# Shaping a minibinder against a conserved Tepidicaulis protein

The target is a conserved protein from the bacterium Tepidicaulis, or possibly one domain of it. The site in question combines short helices, strands and loops, with hydrophobic side chains and exposed backbone lying among charged residues.

Target sequence: MRWFGWQDAHHAPQGTVPGAEGAALERLAEPQHPQLALLLDYWQEKRGSGRAMPARGDVSPTDIPRLMPHLVLFDILDGGKDGQIRVFGSELSEMLGEDRTGMRLSQIKCEKQEQSAQNIRSRWLNIFHLTVAEKAPAFVKAPMNNSGRDFMIFHGACLPLCGPESEEMKQILGILVTLPRSADELLPPPVPYGAETPGFI

Starting minibinder, 78 residues: MSKEEKGLAKTAVQISLDWAEVYKRRGLSPKEIGEKLMESIEKLKNPEVIKEVAERLISKLEGDYSKEFEKAYKEYLK

Every structure and binding effect described here comes from computation, not measurement. Each trial makes one swap in the binder and compares the result with the reference, meaning the best design so far. The first reference is the starting design, which cannot be placed on the target with any confidence.

## Along the binder's first helix

Trial 1 makes the swap Lys3Pro near the beginning of helix 1, where the lysine has no reliable contacts to describe. The swap is predicted to impair binding. The proline version has no dependable placement either, so contacts cannot explain the difference.

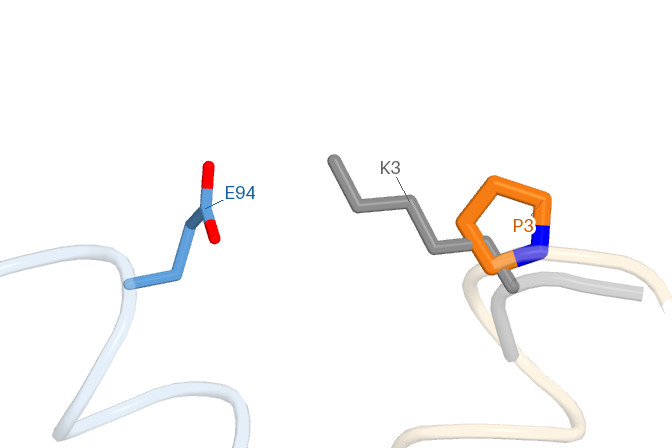
Lys3Pro and target Glu94, with the old side chain in gray, the new one in orange and target residues in blue. These views use one predicted model apiece and draw its polar contacts as dashes; the discussion ignores those that don't recur across predictions.

Ile15Leu, in trial 2, changes a residue in the middle of the same helix, again with no established partners. Predicted binding improves greatly, and this design becomes the reference. The binder now has a defined position: Leu15 rests against target Pro61, Met68 and Val87, and its backbone hydrogen-bonds to target Arg56. Leucine suits that hydrophobic patch, though the contacts do not reveal why it should differ so much from its isomer.

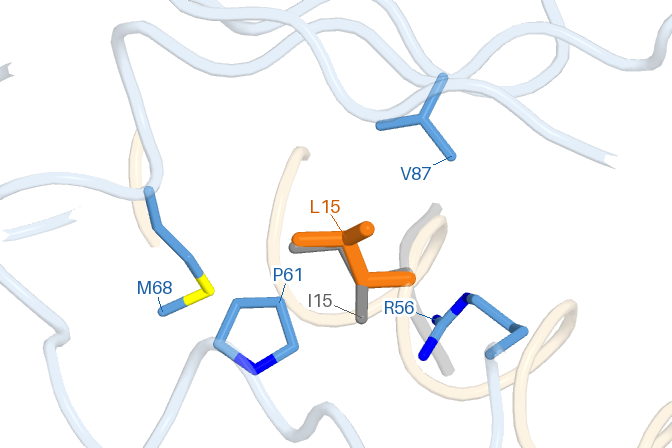
Ile15Leu among target residues Arg56, Pro61, Met68 and Val87.

Next door, Gln14 lies against target Val87. Trial 3, Gln14Glu, leaves predicted binding about the same, and the reference keeps its glutamine. The glutamate retains that contact and hydrogen-bonds to the target's Thr101 and Phe88 backbone, while binder Lys10 also bonds to that backbone. However, the new negative charge sits near target Asp99, and repulsion may cancel the gains.

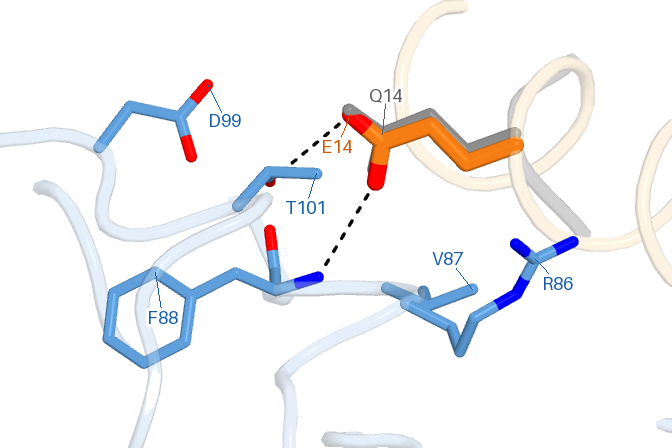
Gln14Glu beside target Arg86, Val87, Phe88, Asp99 and Thr101.

Trial 4 tests Leu8Gly, at a leucine that nestles against target Met68 and Pro69. This is predicted to impair binding. Glycine only grazes target Pro69 and Ser90, and binder Lys43 no longer rests on target Thr62. Lost hydrophobic contact is the likely cost, perhaps compounded by glycine's tendency to loosen a helix.

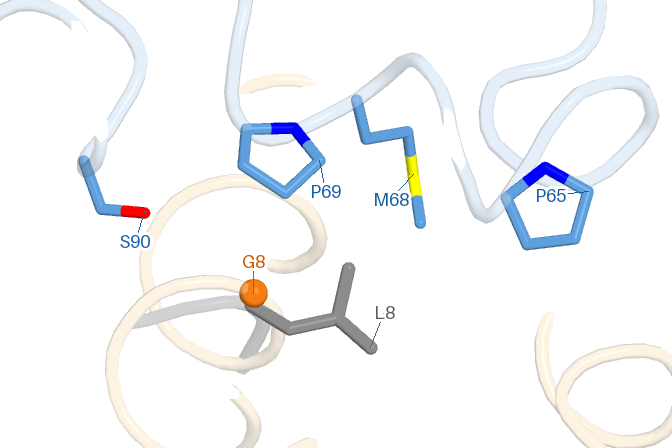
Leu8Gly with target Pro65, Met68, Pro69 and Ser90.

## Around the target's Thr62 and Ser90

On helix 2, Lys43 leans on target Thr62 and forms a salt bridge with target Asp63. Swapping it in trial 5, Lys43Ala, impairs predicted binding. Alanine hardly reaches the threonine and cannot pair with the aspartate. Binder Gln14 and Asp18 pick up contacts elsewhere, but these apparently do not make up for the missing charge pair.

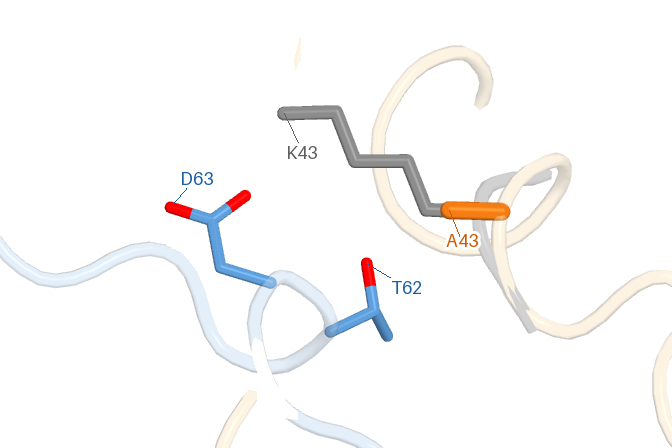
Lys43Ala opposite target Thr62 and Asp63.

Trial 6 returns to helix 1 with Gly7Gln, where the glycine's backbone hydrogen-bonds to target Ser90. The swap is predicted to impair binding severely, and the binder can no longer be reliably positioned. Glycine lets a helix approach another surface very closely, so a side chain here may get in the way, although there are no trustworthy new contacts to confirm it.

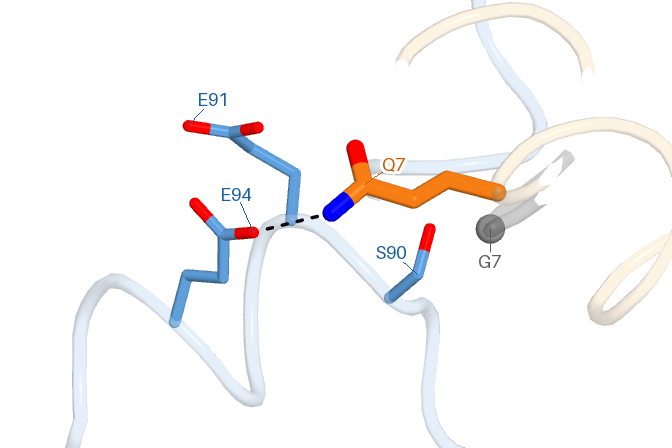
Gly7Gln near target Ser90, Glu91 and Glu94.

Ser40, on helix 2, hydrogen-bonds to target Ser60 and Thr62, with a further bond from its backbone to that threonine. Trial 7 introduces Ser40Lys, and predicted binding is greatly impaired. Lysine keeps the backbone bond and touches target Ser60, but both side-chain bonds disappear. Binder Trp19 and Tyr23 also lose their bonds to the target's Gly57 backbone, and binder Lys43 its packing against target Thr62. A long side chain probably disturbs a close fit made by the small hydroxyl.

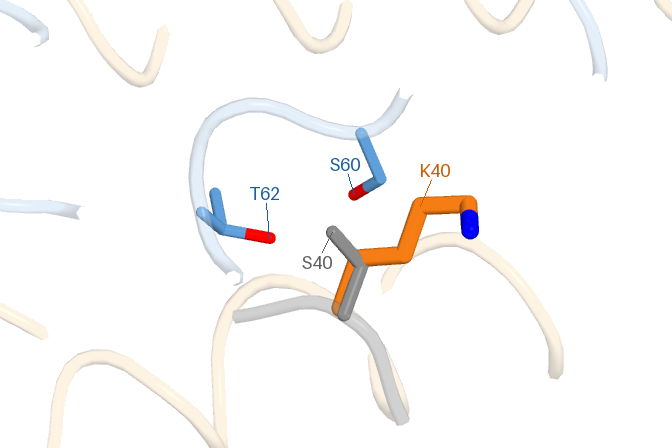
Ser40Lys alongside target Ser60 and Thr62.

Trial 8 revisits the leucine that covers target Met68 and Pro69, this time with Leu8Ala. The prediction is again impaired binding. Alanine finds no lasting partner and the binder shifts, losing the packing of its Trp19 against target Arg56 and its Lys43 against target Thr62. Since alanine is a good helix former, the two swaps at position 8 together suggest that leucine's hydrophobic bulk is what matters.

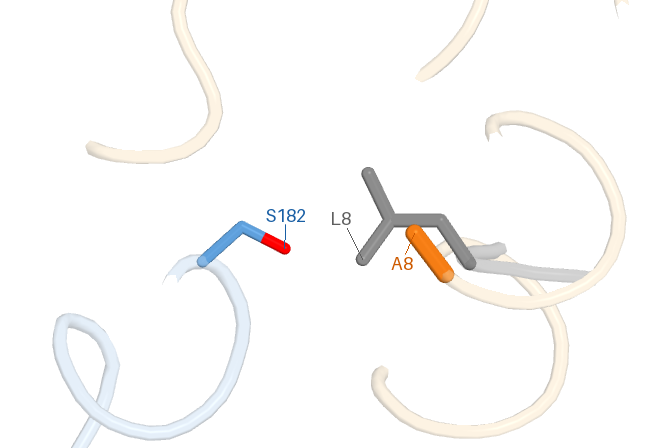
Leu8Ala with target Ser182, the old binder superimposed on the new pose.

## Over the target's Arg56 and Gly57

Further along helix 1, Trp19 spreads across target Arg56, Gly57 and Ser60 and hydrogen-bonds to the Gly57 backbone. Trp19Arg, trial 9, is predicted to impair binding. Arginine bonds to the backbone of target Gly57 and Val59, but gives up the ring's packing and brings a positive charge close to target Arg56. Both changes plausibly hurt. Elsewhere in the binder, Gln14 gains two hydrogen bonds and Tyr23 loses one.

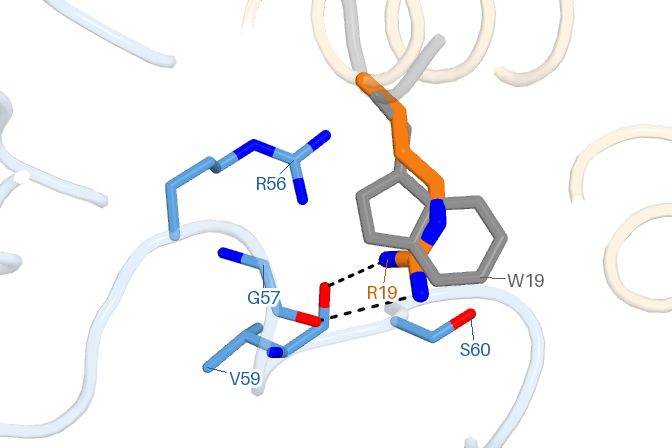
Trp19Arg with target Arg56, Gly57, Val59 and Ser60.

One turn later, Tyr23 touches target Gly57 and hydrogen-bonds to its backbone. Trial 10 removes the hydroxyl with Tyr23Phe. This is predicted to improve binding substantially, and the swap joins Leu15 in the reference. The ring still sits on the glycine, binder Gln14 gains bonds to the target's Thr101 and Phe88 backbone, and binder Lys43 eases off target Thr62. A hydroxyl must shed water to enter an interface, and this one's bond may not have repaid that cost.

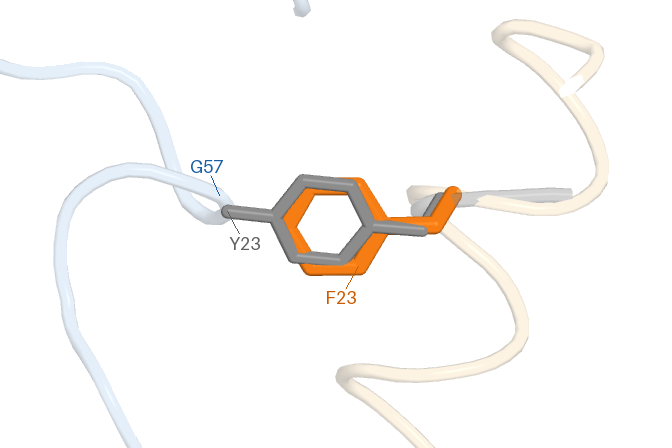
Tyr23Phe next to target Gly57.

Neighboring Val22 contacts only target Arg56. With Val22Tyr in trial 11, predicted binding improves, so the tyrosine is carried forward. Its ring spans target Ala55, Arg56 and Gly57 and reaches Gly163 and Pro164 in a separate target loop. Binder Arg25 now meets that proline too. The gain likely comes from a broad, flat side chain covering surface beyond valine's reach.

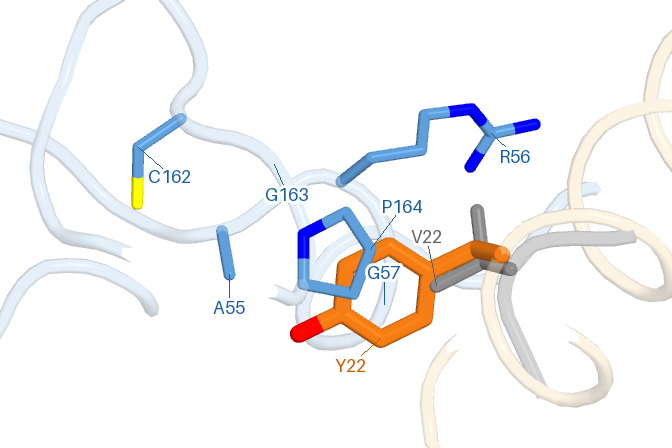
Val22Tyr amid target Ala55, Arg56, Gly57, Cys162, Gly163 and Pro164.

## Between the target's Met68 and Val87

Trial 12 is Thr11Trp. The threonine, on helix 1, fits against target Met68 and Gly89 and hydrogen-bonds to the target's Ser90 backbone. A large impairment of binding is predicted. The binder moves, leaving the tryptophan against target Leu179, Pro180 and Ala183, while binder Gly7, Leu8 and Ala12 lose contacts with target Ser90, Pro69 and Met68, respectively. The original space appears too small for so large a ring.

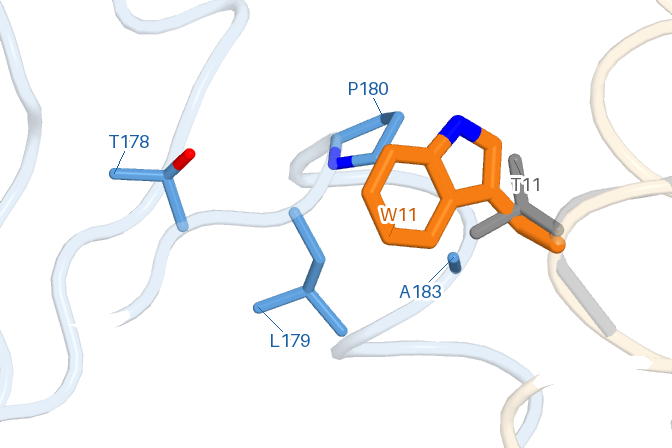
Thr11Trp with target Thr178, Leu179, Pro180 and Ala183, the old binder overlaid on the new pose.

In trial 13, Leu15Ile restores the starting residue where leucine meets target Pro61, Met68 and Val87 and bonds through its backbone to target Arg56. Predicted binding is essentially unchanged, and leucine stays. Isoleucine makes all the same contacts, though binder Trp19 loses touch with target Pro61. The contrast with trial 2 suggests that context matters: with Tyr22 and Phe23 in place, the binder may depend less on the exact shape at position 15.

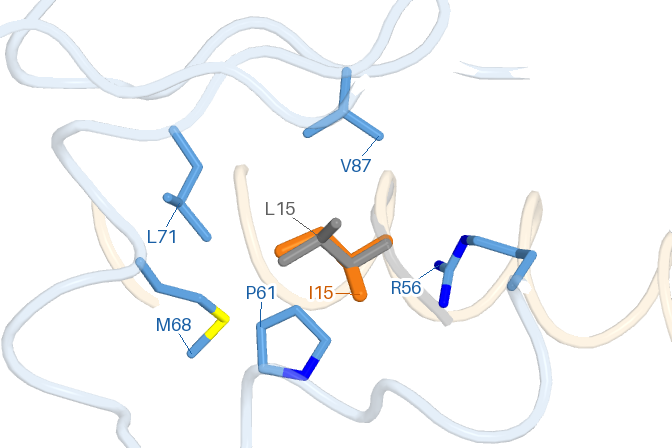
Leu15Ile among target Arg56, Pro61, Met68, Leu71 and Val87.

Binder Gln14 now touches target Val87 and hydrogen-bonds to the target's Thr101 and Phe88 backbone. Gln14Thr, trial 14, makes little difference to predicted binding and is not kept. Threonine preserves only the valine contact. Those hydrogen bonds therefore seem to add little, perhaps because water can satisfy the same groups.

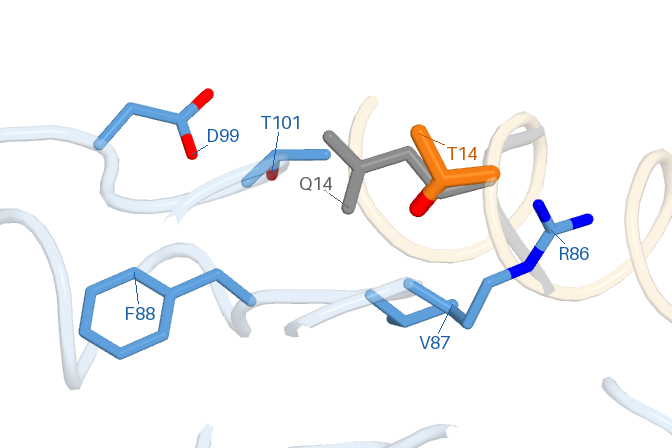
Gln14Thr facing target Arg86, Val87, Phe88, Asp99 and Thr101.

## The target's Pro164 loop, arginine pair and Ser90

Trial 15 applies Tyr22Met to the ring that bridges the target's Ala55 to Gly57 stretch and its Gly163 and Pro164. The swap is predicted to impair binding. Methionine still reaches target Arg56, Gly57 and Pro164 but misses the other two, and binder Arg25 loses its contact with the proline. As with valine, a smaller footprint seems to be the drawback.

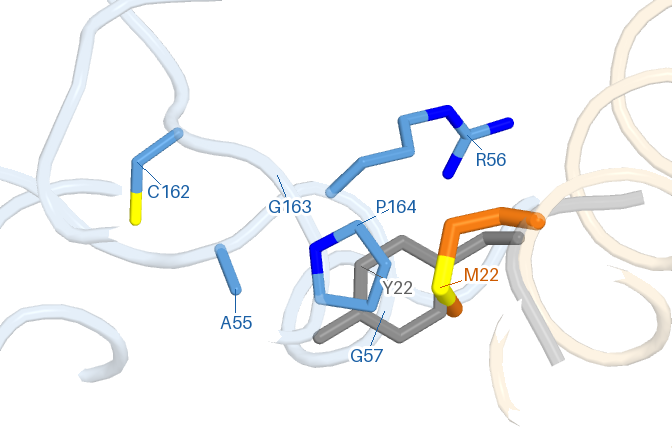
Tyr22Met with target Ala55, Arg56, Gly57, Cys162, Gly163 and Pro164.

Asp18, on helix 1, forms salt bridges with target Arg56 and Arg86. It also touches the target's Leu73, hydrogen-bonds to its Gln171 and lies near its like-charged Asp75. Trial 16, Asp18Leu, impairs predicted binding. Leucine merely rests against target Arg86, and the bonds from binder Gly7 to target Ser90 and from binder Gln14 to target Phe88 vanish. Attraction to two arginines probably outweighs the aspartate's repulsion by one nearby acid.

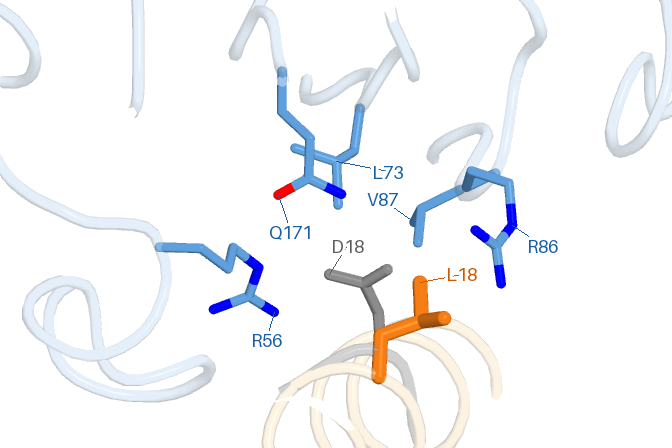
Asp18Leu beside target Arg56, Leu73, Arg86, Val87 and Gln171.

Gly7Ile, in trial 17, replaces the glycine whose backbone bonds to target Ser90. Binding is predicted to be impaired. Isoleucine keeps that bond and adds packing against target Pro69 and Ser90, so the contacts alone do not account for the result. Taken with Gly7Gln, it suggests that bulk here strains a close approach.

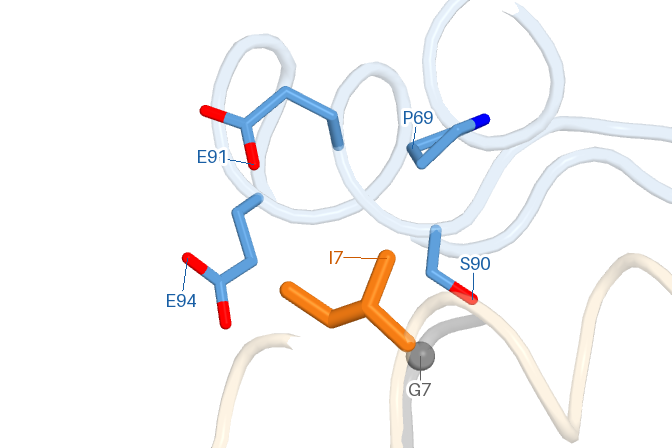
Gly7Ile near target Pro69, Ser90, Glu91 and Glu94.

## What this interface asks of a binder

The best design overall is the one from trial 11, carrying Ile15Leu, Val22Tyr and Tyr23Phe. It is predicted to bind far better than the starting design, and its interface is modelled with confidence.

Final sequence: MSKEEKGLAKTAVQLSLDWAEYFKRRGLSPKEIGEKLMESIEKLKNPEVIKEVAERLISKLEGDYSKEFEKAYKEYLK

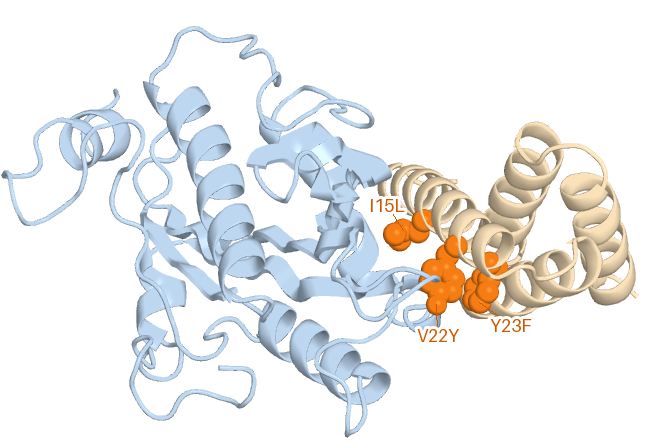
The final complex, with the target in pale blue, the binder in pale orange and side chains that differ from the start as orange spheres.

The predictions favor a binder whose first helix carries most of the interface. Around target Met68, they favor substantial aliphatic side chains: leucine at binder position 8 and leucine at 15, where isoleucine serves about as well in the final setting. Near target Ser90 they prefer small residues, the binder's Gly7 and Thr11. Around target Arg56 and Gly57 they favor aromatic rings, with binder Trp19, a Tyr22 that reaches the target's Pro164 loop, and phenylalanine over tyrosine at 23.

The favored polar residues have well-matched partners. Binder Asp18 pairs with target Arg56 and Arg86, while on helix 2, Ser40 bonds to target Ser60 and Thr62 and Lys43 pairs with target Asp63. Binder position 14 is more forgiving, accepting glutamine, glutamate or threonine. Lysine is preferred to proline at 3, and in the final model it forms a salt bridge with target Glu94.

The predictions argue against adding bulk at binder positions 7, 11 or 40, trimming 8 or 22, placing arginine at 19 beside the target's own Arg56, and removing the charges at 18 or 43.